Client: The target is an antibiotic biosynthesis monooxygenase from Pseudomonadota.

Target sequence: MTLHAFATITPKPAHFDDARAAICNIVQRTRDETGCLAFNLLENRDQGTLHLSENWADRPALDAHYAKDYTKEVFAQYEDWLAEPVAITFMQAVEVA

Starting binder: EEYSVDELFRLAREGREEAREYLIRLFKEVGHSEDEADYFALVLMIAGSKRTFEKALREYLGE

The two are predicted to dock like this:
Amino acid sequence: MTLHAFATITPKPAHFDDARAAICNIVQRTRDETGCLAFNLLENRDQGTLHLSENWADRPALDAHYAKDYTKEVFAQYEDWLAEPVAITFMQAVEVA
Amino acid sequence: EEYSVDELFRLAREGREEAREYLIRLFKEVGHSEDEADYFALVLMIAGSKRTFEKALREYLGE
Repeated sequence: MTLHAFATITPKPAHFDDARAAICNIVQRTRDETGCLAFNLLENRDQGTLHLSENWADRPALDAHYAKDYTKEVFAQYEDWLAEPVAITFMQAVEVA
Repeated sequence: EEYSVDELFRLAREGREEAREYLIRLFKEVGHSEDEADYFALVLMIAGSKRTFEKALREYLGE
């Protein structure tokens, strides 16, 4: 079952560029993972937030992504950099006739 | 309900599967989807401090 996720990342203001760079450094490797259908980093500097729009072929593909050493490193770095825990919502595509 | 917050954090730091399963159940009970609950449980299992663990737990429970 295809997964669609949207995450909101709220860094501490002093660490916005650090948090941004950490994800930039993994975007292409993530897109190259088996079952990654989309992995898009978006930013809203006025609000101080980063966003990920993600699409994964199935749950095992997403689980494998969470298990990658480079993904784990981002989670570890975020311990010190985020003002709020990552918010994520999983959703369904709307079919347009 | 078997786990206090302190107990749950200790089990999570030890990587115990029963902590992950318990967290997933809690998050589903408050209305999160299976996929959201799985993600939130992962965040809790890797929290580096009790303060971070408690903050994320409250946030994801909607408190």

Consultant: The structures and binding effects described here are plausible, but they are computed, not measured.

Client: What happens when binder Tyr39 changes to Met?

Consultant: The mutant ranks lower than the parent, our starting design. Tyr39, in helix 3, lies against target Tyr66, Phe75, Val86 and Ile88, whereas the Met mutant has no reliable placement. This hydrophobic patch may prefer a broad ring to a flexible chain.

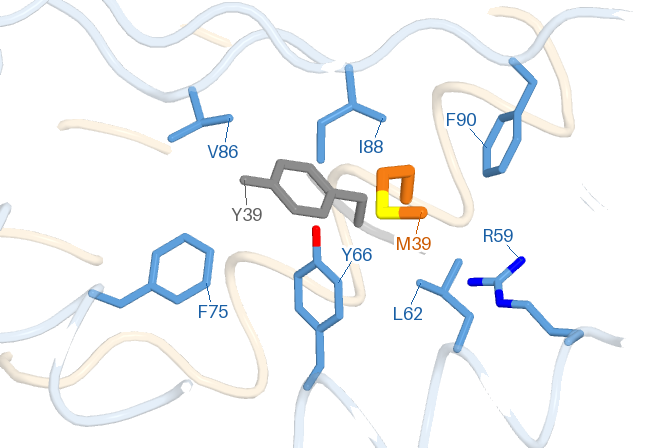
Binder Tyr39 to Met, old side chain gray and new orange, with target residues including Tyr66, Phe75 and Ile88 in blue. Here and below, any dashes link polar atoms that lie close in one sampled model; the text follows the consensus of the predictions, so the two can differ.

Client: And Lys55 to Gln, in helix 4?

Consultant: It ranks about level, so the parent stays. Both side chains hydrogen-bond to the backbone of target Ala83, suggesting that the charge is dispensable. Gln also touches target Pro85, without evident benefit.

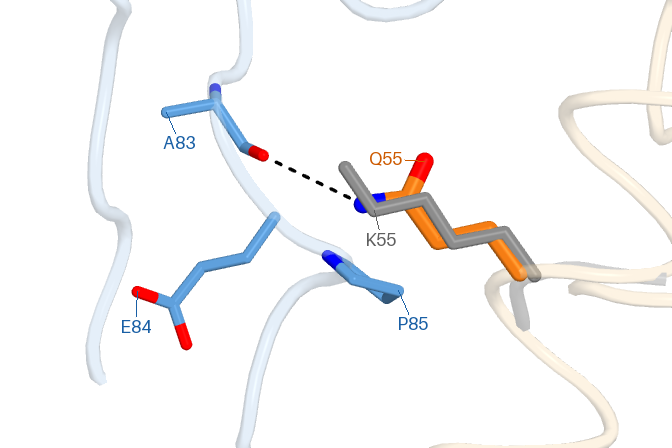
Binder Lys55 to Gln beside target Ala83, Glu84 and Pro85.

Client: How about Glu36 to Ile, in helix 3?

Consultant: That scores below the parent. Glu36 rests against target Thr89 and Phe90 and hydrogen-bonds to the latter's backbone. An Ile side chain cannot make that bond, which may be why the mutant's position becomes uncertain.

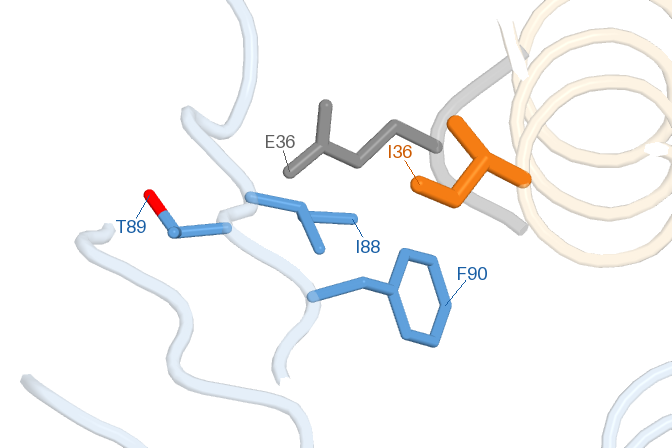
Binder Glu36 to Ile near target Ile88, Thr89 and Phe90.

Client: Glu36 to Met?

Consultant: It also ranks worse, with no dependable complex. Met is unbranched like Glu, so a similar reach apparently cannot replace the polar contact with target Phe90.

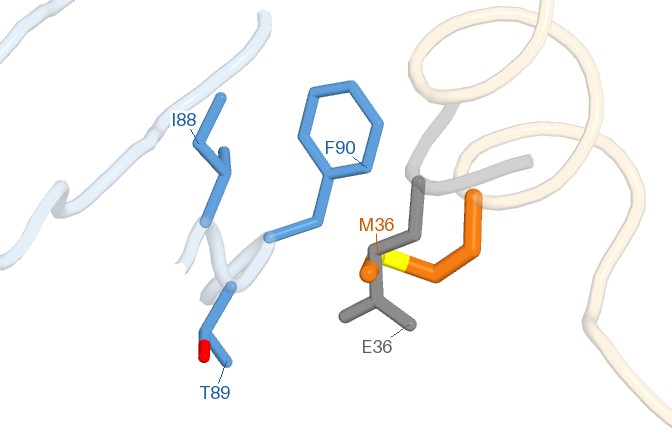
Binder Glu36 to Met near target Ile88, Thr89 and Phe90.

Client: And Glu36 to Arg?

Consultant: This mutant is predicted to bind more weakly, and its placement is unresolved. Arg can hydrogen-bond, but it is a long, positive donor, and the backbone of target Phe90 may need an acceptor here.

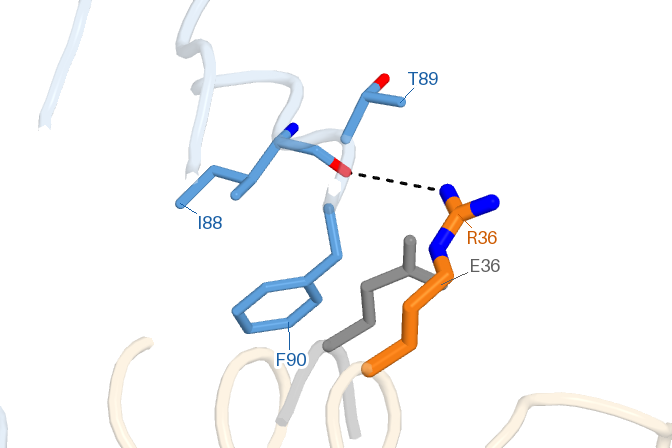
Binder Glu36 to Arg near target Ile88, Thr89 and Phe90.

Client: What about Tyr39 to Glu together with Ser49 to Glu?

Consultant: The pair ranks lower, and its contacts cannot be trusted. Ser49, in a loop, only grazes target Glu79, while Tyr39 covers the hydrophobic patch. Burying a charge at 39 could hurt, as could bringing another acid near target Glu79.

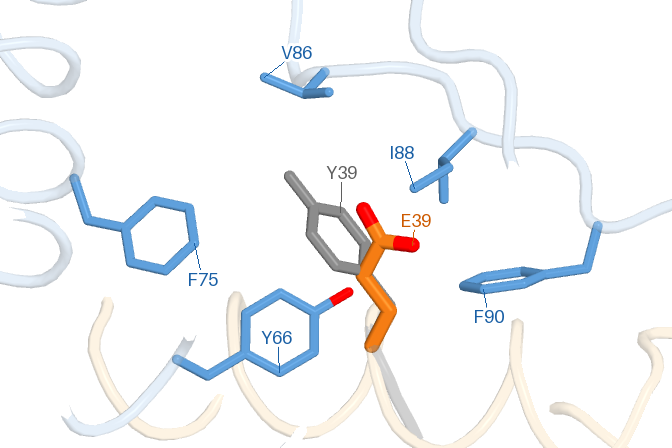
Binder Tyr39 to Glu, overlaid on the parent's pose, with target Tyr66, Phe75, Val86 and Ile88.

Client: Asp35 to Pro with Leu42 to Ala?

Consultant: The mutant scores below the parent, which remains the starting design. Within helix 3, Asp35 forms a salt bridge with target Arg59 and touches Phe90, while Leu42 meets target Tyr66 and Phe75. No clear binding arrangement emerges afterward, possibly because Pro removes the charge or Ala shrinks the hydrophobic surface.

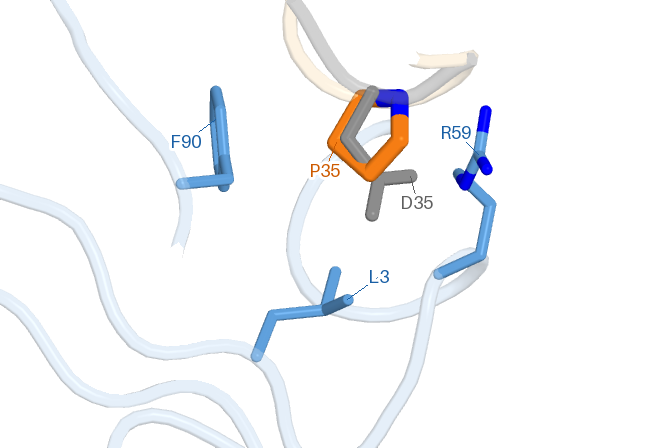
Binder Asp35 to Pro with target Leu3, Arg59 and Phe90.

Client: What does Gly48 to Arg do?

Consultant: It ranks higher and becomes the parent. This loop position keeps its backbone hydrogen bond to target Glu79 and now lays a side chain against that residue. Binder Ser49 gains hydrogen bonds to the same glutamate, and binder Glu59 no longer sits near the like charge of target Glu84. A better anchored loop may explain the gain.

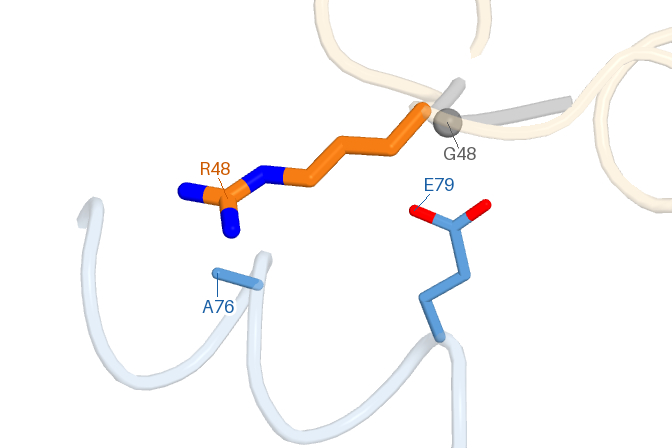
Binder Gly48 to Arg beside target Ala76 and Glu79.

Client: On that parent, how does Glu36 to Arg fare with Asp38 to Ser?

Consultant: It ranks far worse, with no credible docking. The changes remove the acid bonded to target Phe90's backbone and the acid in helix 3 paired with target Arg59. Arg36 alone hurts the earlier parent, so the size of this drop cannot be pinned on Ser38.

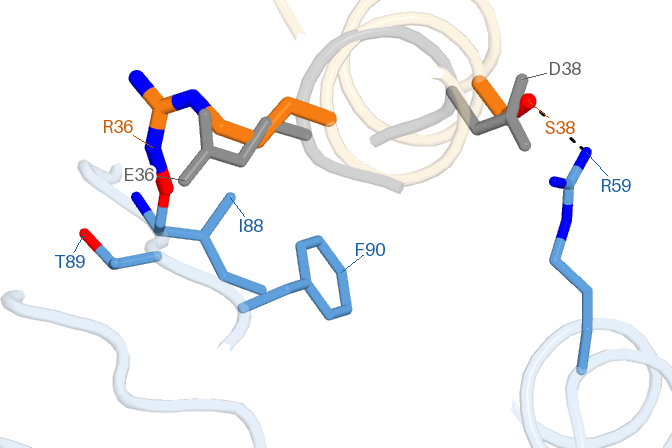
Binder Glu36 to Arg and Asp38 to Ser with target Arg59, Thr89 and Phe90.

Client: Phe40 to Tyr with Glu59 to Phe?

Consultant: This mutant is predicted to bind more tightly, and both changes carry forward. In helix 3, Tyr40 keeps the ring's contact with target Ile88 and adds a hydrogen bond to its backbone. In helix 4, Phe59 still meets target Pro85 and now lies against Glu84 too. Binder Ser49 loses its side-chain bond to target Glu79. The new bond, the broader packing or both could account for the improvement.

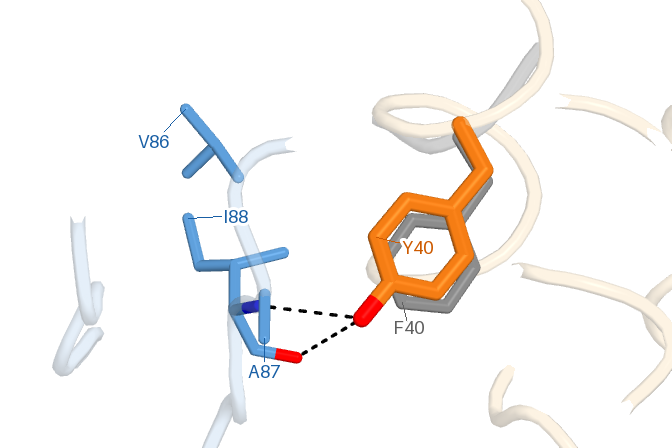
Binder Phe40 to Tyr along target Val86, Ala87 and Ile88.

Client: What about Tyr39 to Phe?

Consultant: It scores above the parent and is kept. Phe touches the same target residues, Tyr66, Phe75, Val86 and Ile88, so the contacts do not explain the gain. Perhaps Tyr's hydroxyl is costly to bury without a partner.

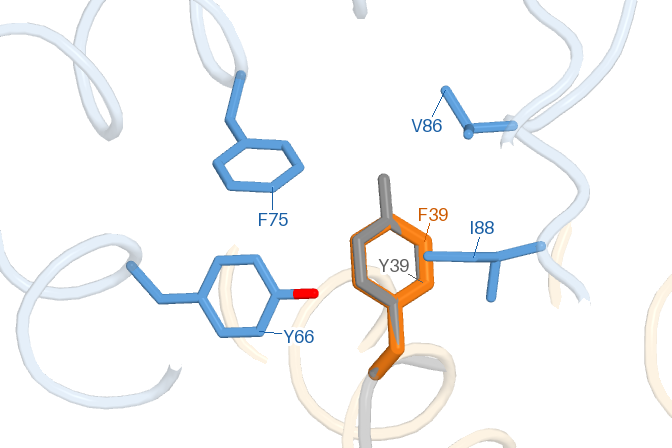
Binder Tyr39 to Phe among target Tyr66, Phe75, Val86 and Ile88.

Client: And Arg48 to Tyr?

Consultant: That ranks far lower. In this parent, Arg48 lies against target Glu79, forms salt bridges with it and Asp80, and hydrogen-bonds to the backbone of Ala76. With Tyr, only the bond from the binder's backbone to Glu79 survives. This acidic stretch seems to suit a flexible positive chain better than a neutral ring.

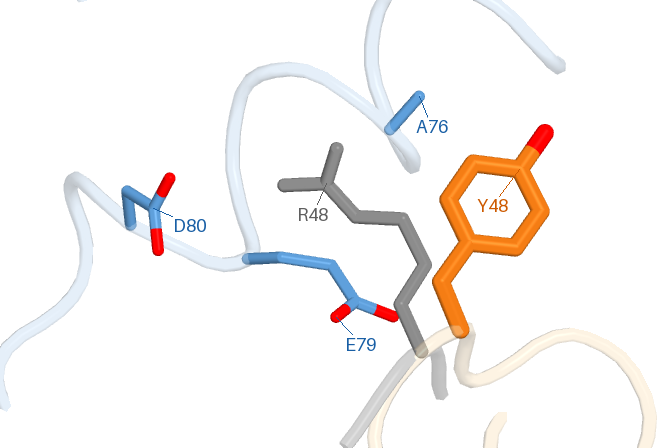
Binder Arg48 to Tyr beside target Ala76, Glu79 and Asp80.

Client: How does Tyr60 to Leu do, in helix 4?

Consultant: Predicted binding is much weaker. Tyr60 covers target Pro85 and Val86 and hydrogen-bonds to the Val86 backbone, while Leu reaches only Pro85. Binder Tyr40 picks up target Ala87, but Leu42 leaves target Phe75, and Arg48 loses its bond to target Ala76 and its salt bridge with Glu79. Tyr's length and hydroxyl probably help seat the binder.

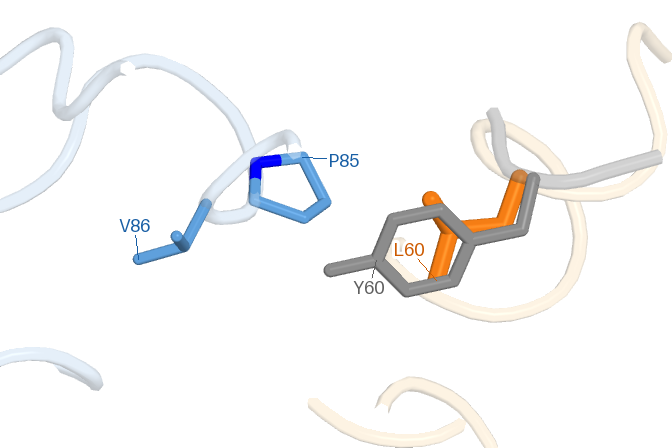
Binder Tyr60 to Leu beside target Pro85 and Val86.

Client: Phe39 to Met together with Tyr40 to Met?

Consultant: The mutant scores far below the parent. Met39 trades target Phe75 and Val86 for Leu62 and Phe90, while Met40 merely brushes target Ile88 and loses the backbone bond. Contacts shift elsewhere too, with binder Arg48 losing some of its hold on target Ala76 and Glu79. The rings likely fit better, though their separate contributions here are unknown.

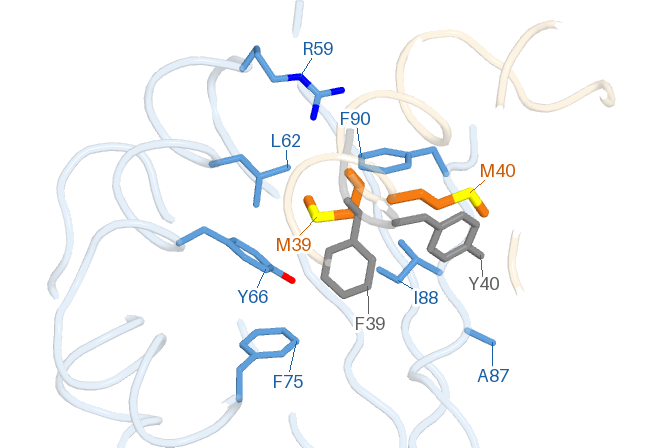
Binder Phe39 to Met and Tyr40 to Met with target Leu62, Tyr66, Phe75, Ile88 and Phe90.

Client: What about Phe39 to Trp with Ser49 to Asn?

Consultant: It ranks worse, so neither is kept. Trp retains Phe's contacts, reaches target Phe90 and hydrogen-bonds to target Tyr66, and Asn49 adds a side-chain bond to target Glu79. Elsewhere, some contacts form, but binder Glu36, Leu42 and Arg48 lose contacts with target Thr89, Phe75 and Ala76, respectively. The larger ring may displace its neighbors, although Asn49 could share the blame.

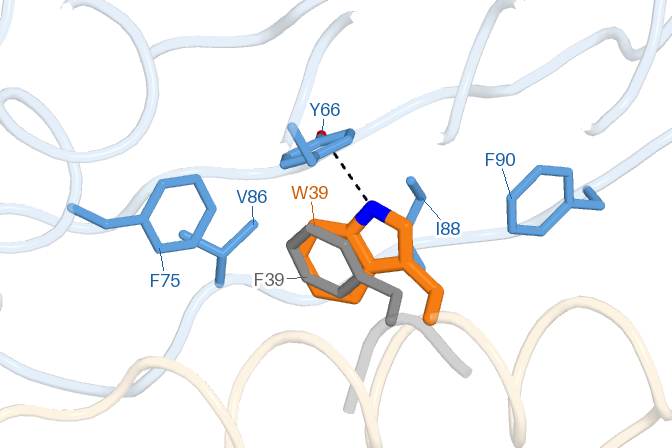
Binder Phe39 to Trp among target Tyr66, Phe75, Val86, Ile88 and Phe90.

Client: And Thr52 to Trp, in helix 4?

Consultant: This ranks far higher and becomes the parent. Trp gives up Thr's hydrogen bond to target Glu79 but spreads across both Glu79 and Pro85. Binder Arg51 gains a hydrogen bond to the backbone of target Glu79 and a salt bridge with Asp80. These gains apparently outweigh the loss of binder Glu36's contact with target Thr89, Leu42's with target Phe75 and Arg48's bond to target Ala76.

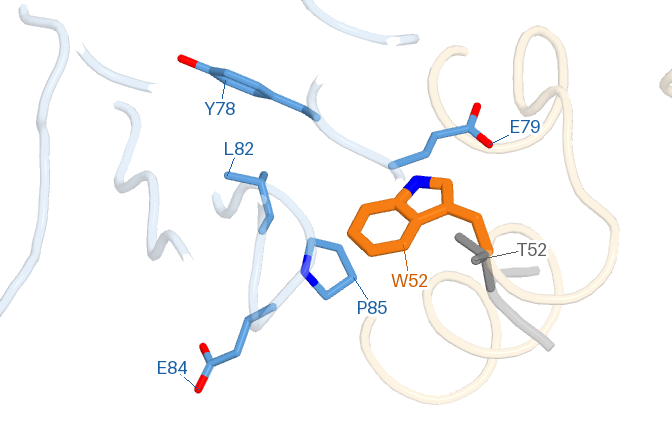
Binder Thr52 to Trp with target Tyr78, Glu79, Leu82, Glu84 and Pro85.

Client: Which design ranks best overall?

Consultant: The one combining Tyr39 to Phe, Phe40 to Tyr, Gly48 to Arg, Thr52 to Trp and Glu59 to Phe. It is predicted to bind far more tightly than the start, and its modelled interface is confident.

Its sequence: EEYSVDELFRLAREGREEAREYLIRLFKEVGHSEDEADFYALVLMIARSKRWFEKALRFYLGE

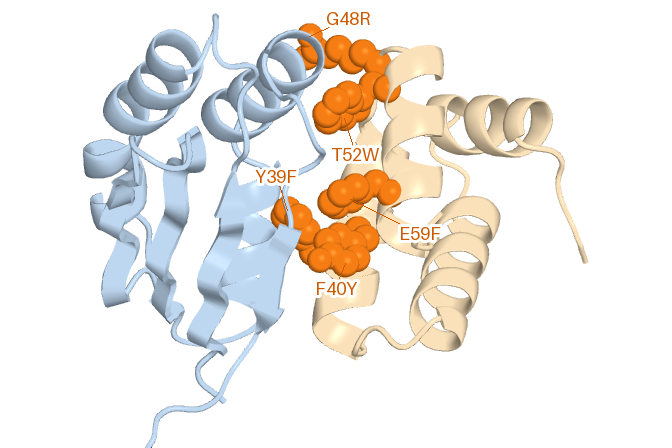
The final complex, target pale blue and binder pale orange, with side chains that differ from the start as orange spheres.

Client: So what does this target want from a binder?

Consultant: The predictions favor aromatic packing supported by hydrogen bonds to the target's backbone. Phe suits binder position 39, facing target Tyr66, Phe75, Val86 and Ile88, with binder Leu42 and Ile46 extending the hydrophobic contact. Tyr at 40 and 60 bonds to the backbone of target Ile88 and Val86. Trp52 and Phe59 gather around target Pro85, though Phe59 and Tyr40 are supported only as a pair.

They also favor complementary charge: binder Asp35 and Asp38 facing target Arg59, and binder Arg48 and Arg51 near target Glu79 and Asp80. Position 55 accepts Lys or Gln. Glu36 is worth keeping, since Ile, Met and Arg all rank lower, although it is not among the final design's main contacts.

The predictions disfavor Met at 39, Tyr at 48 and Leu at 60. Glu and Trp at 39 also look unfavorable, but that evidence comes only from paired changes.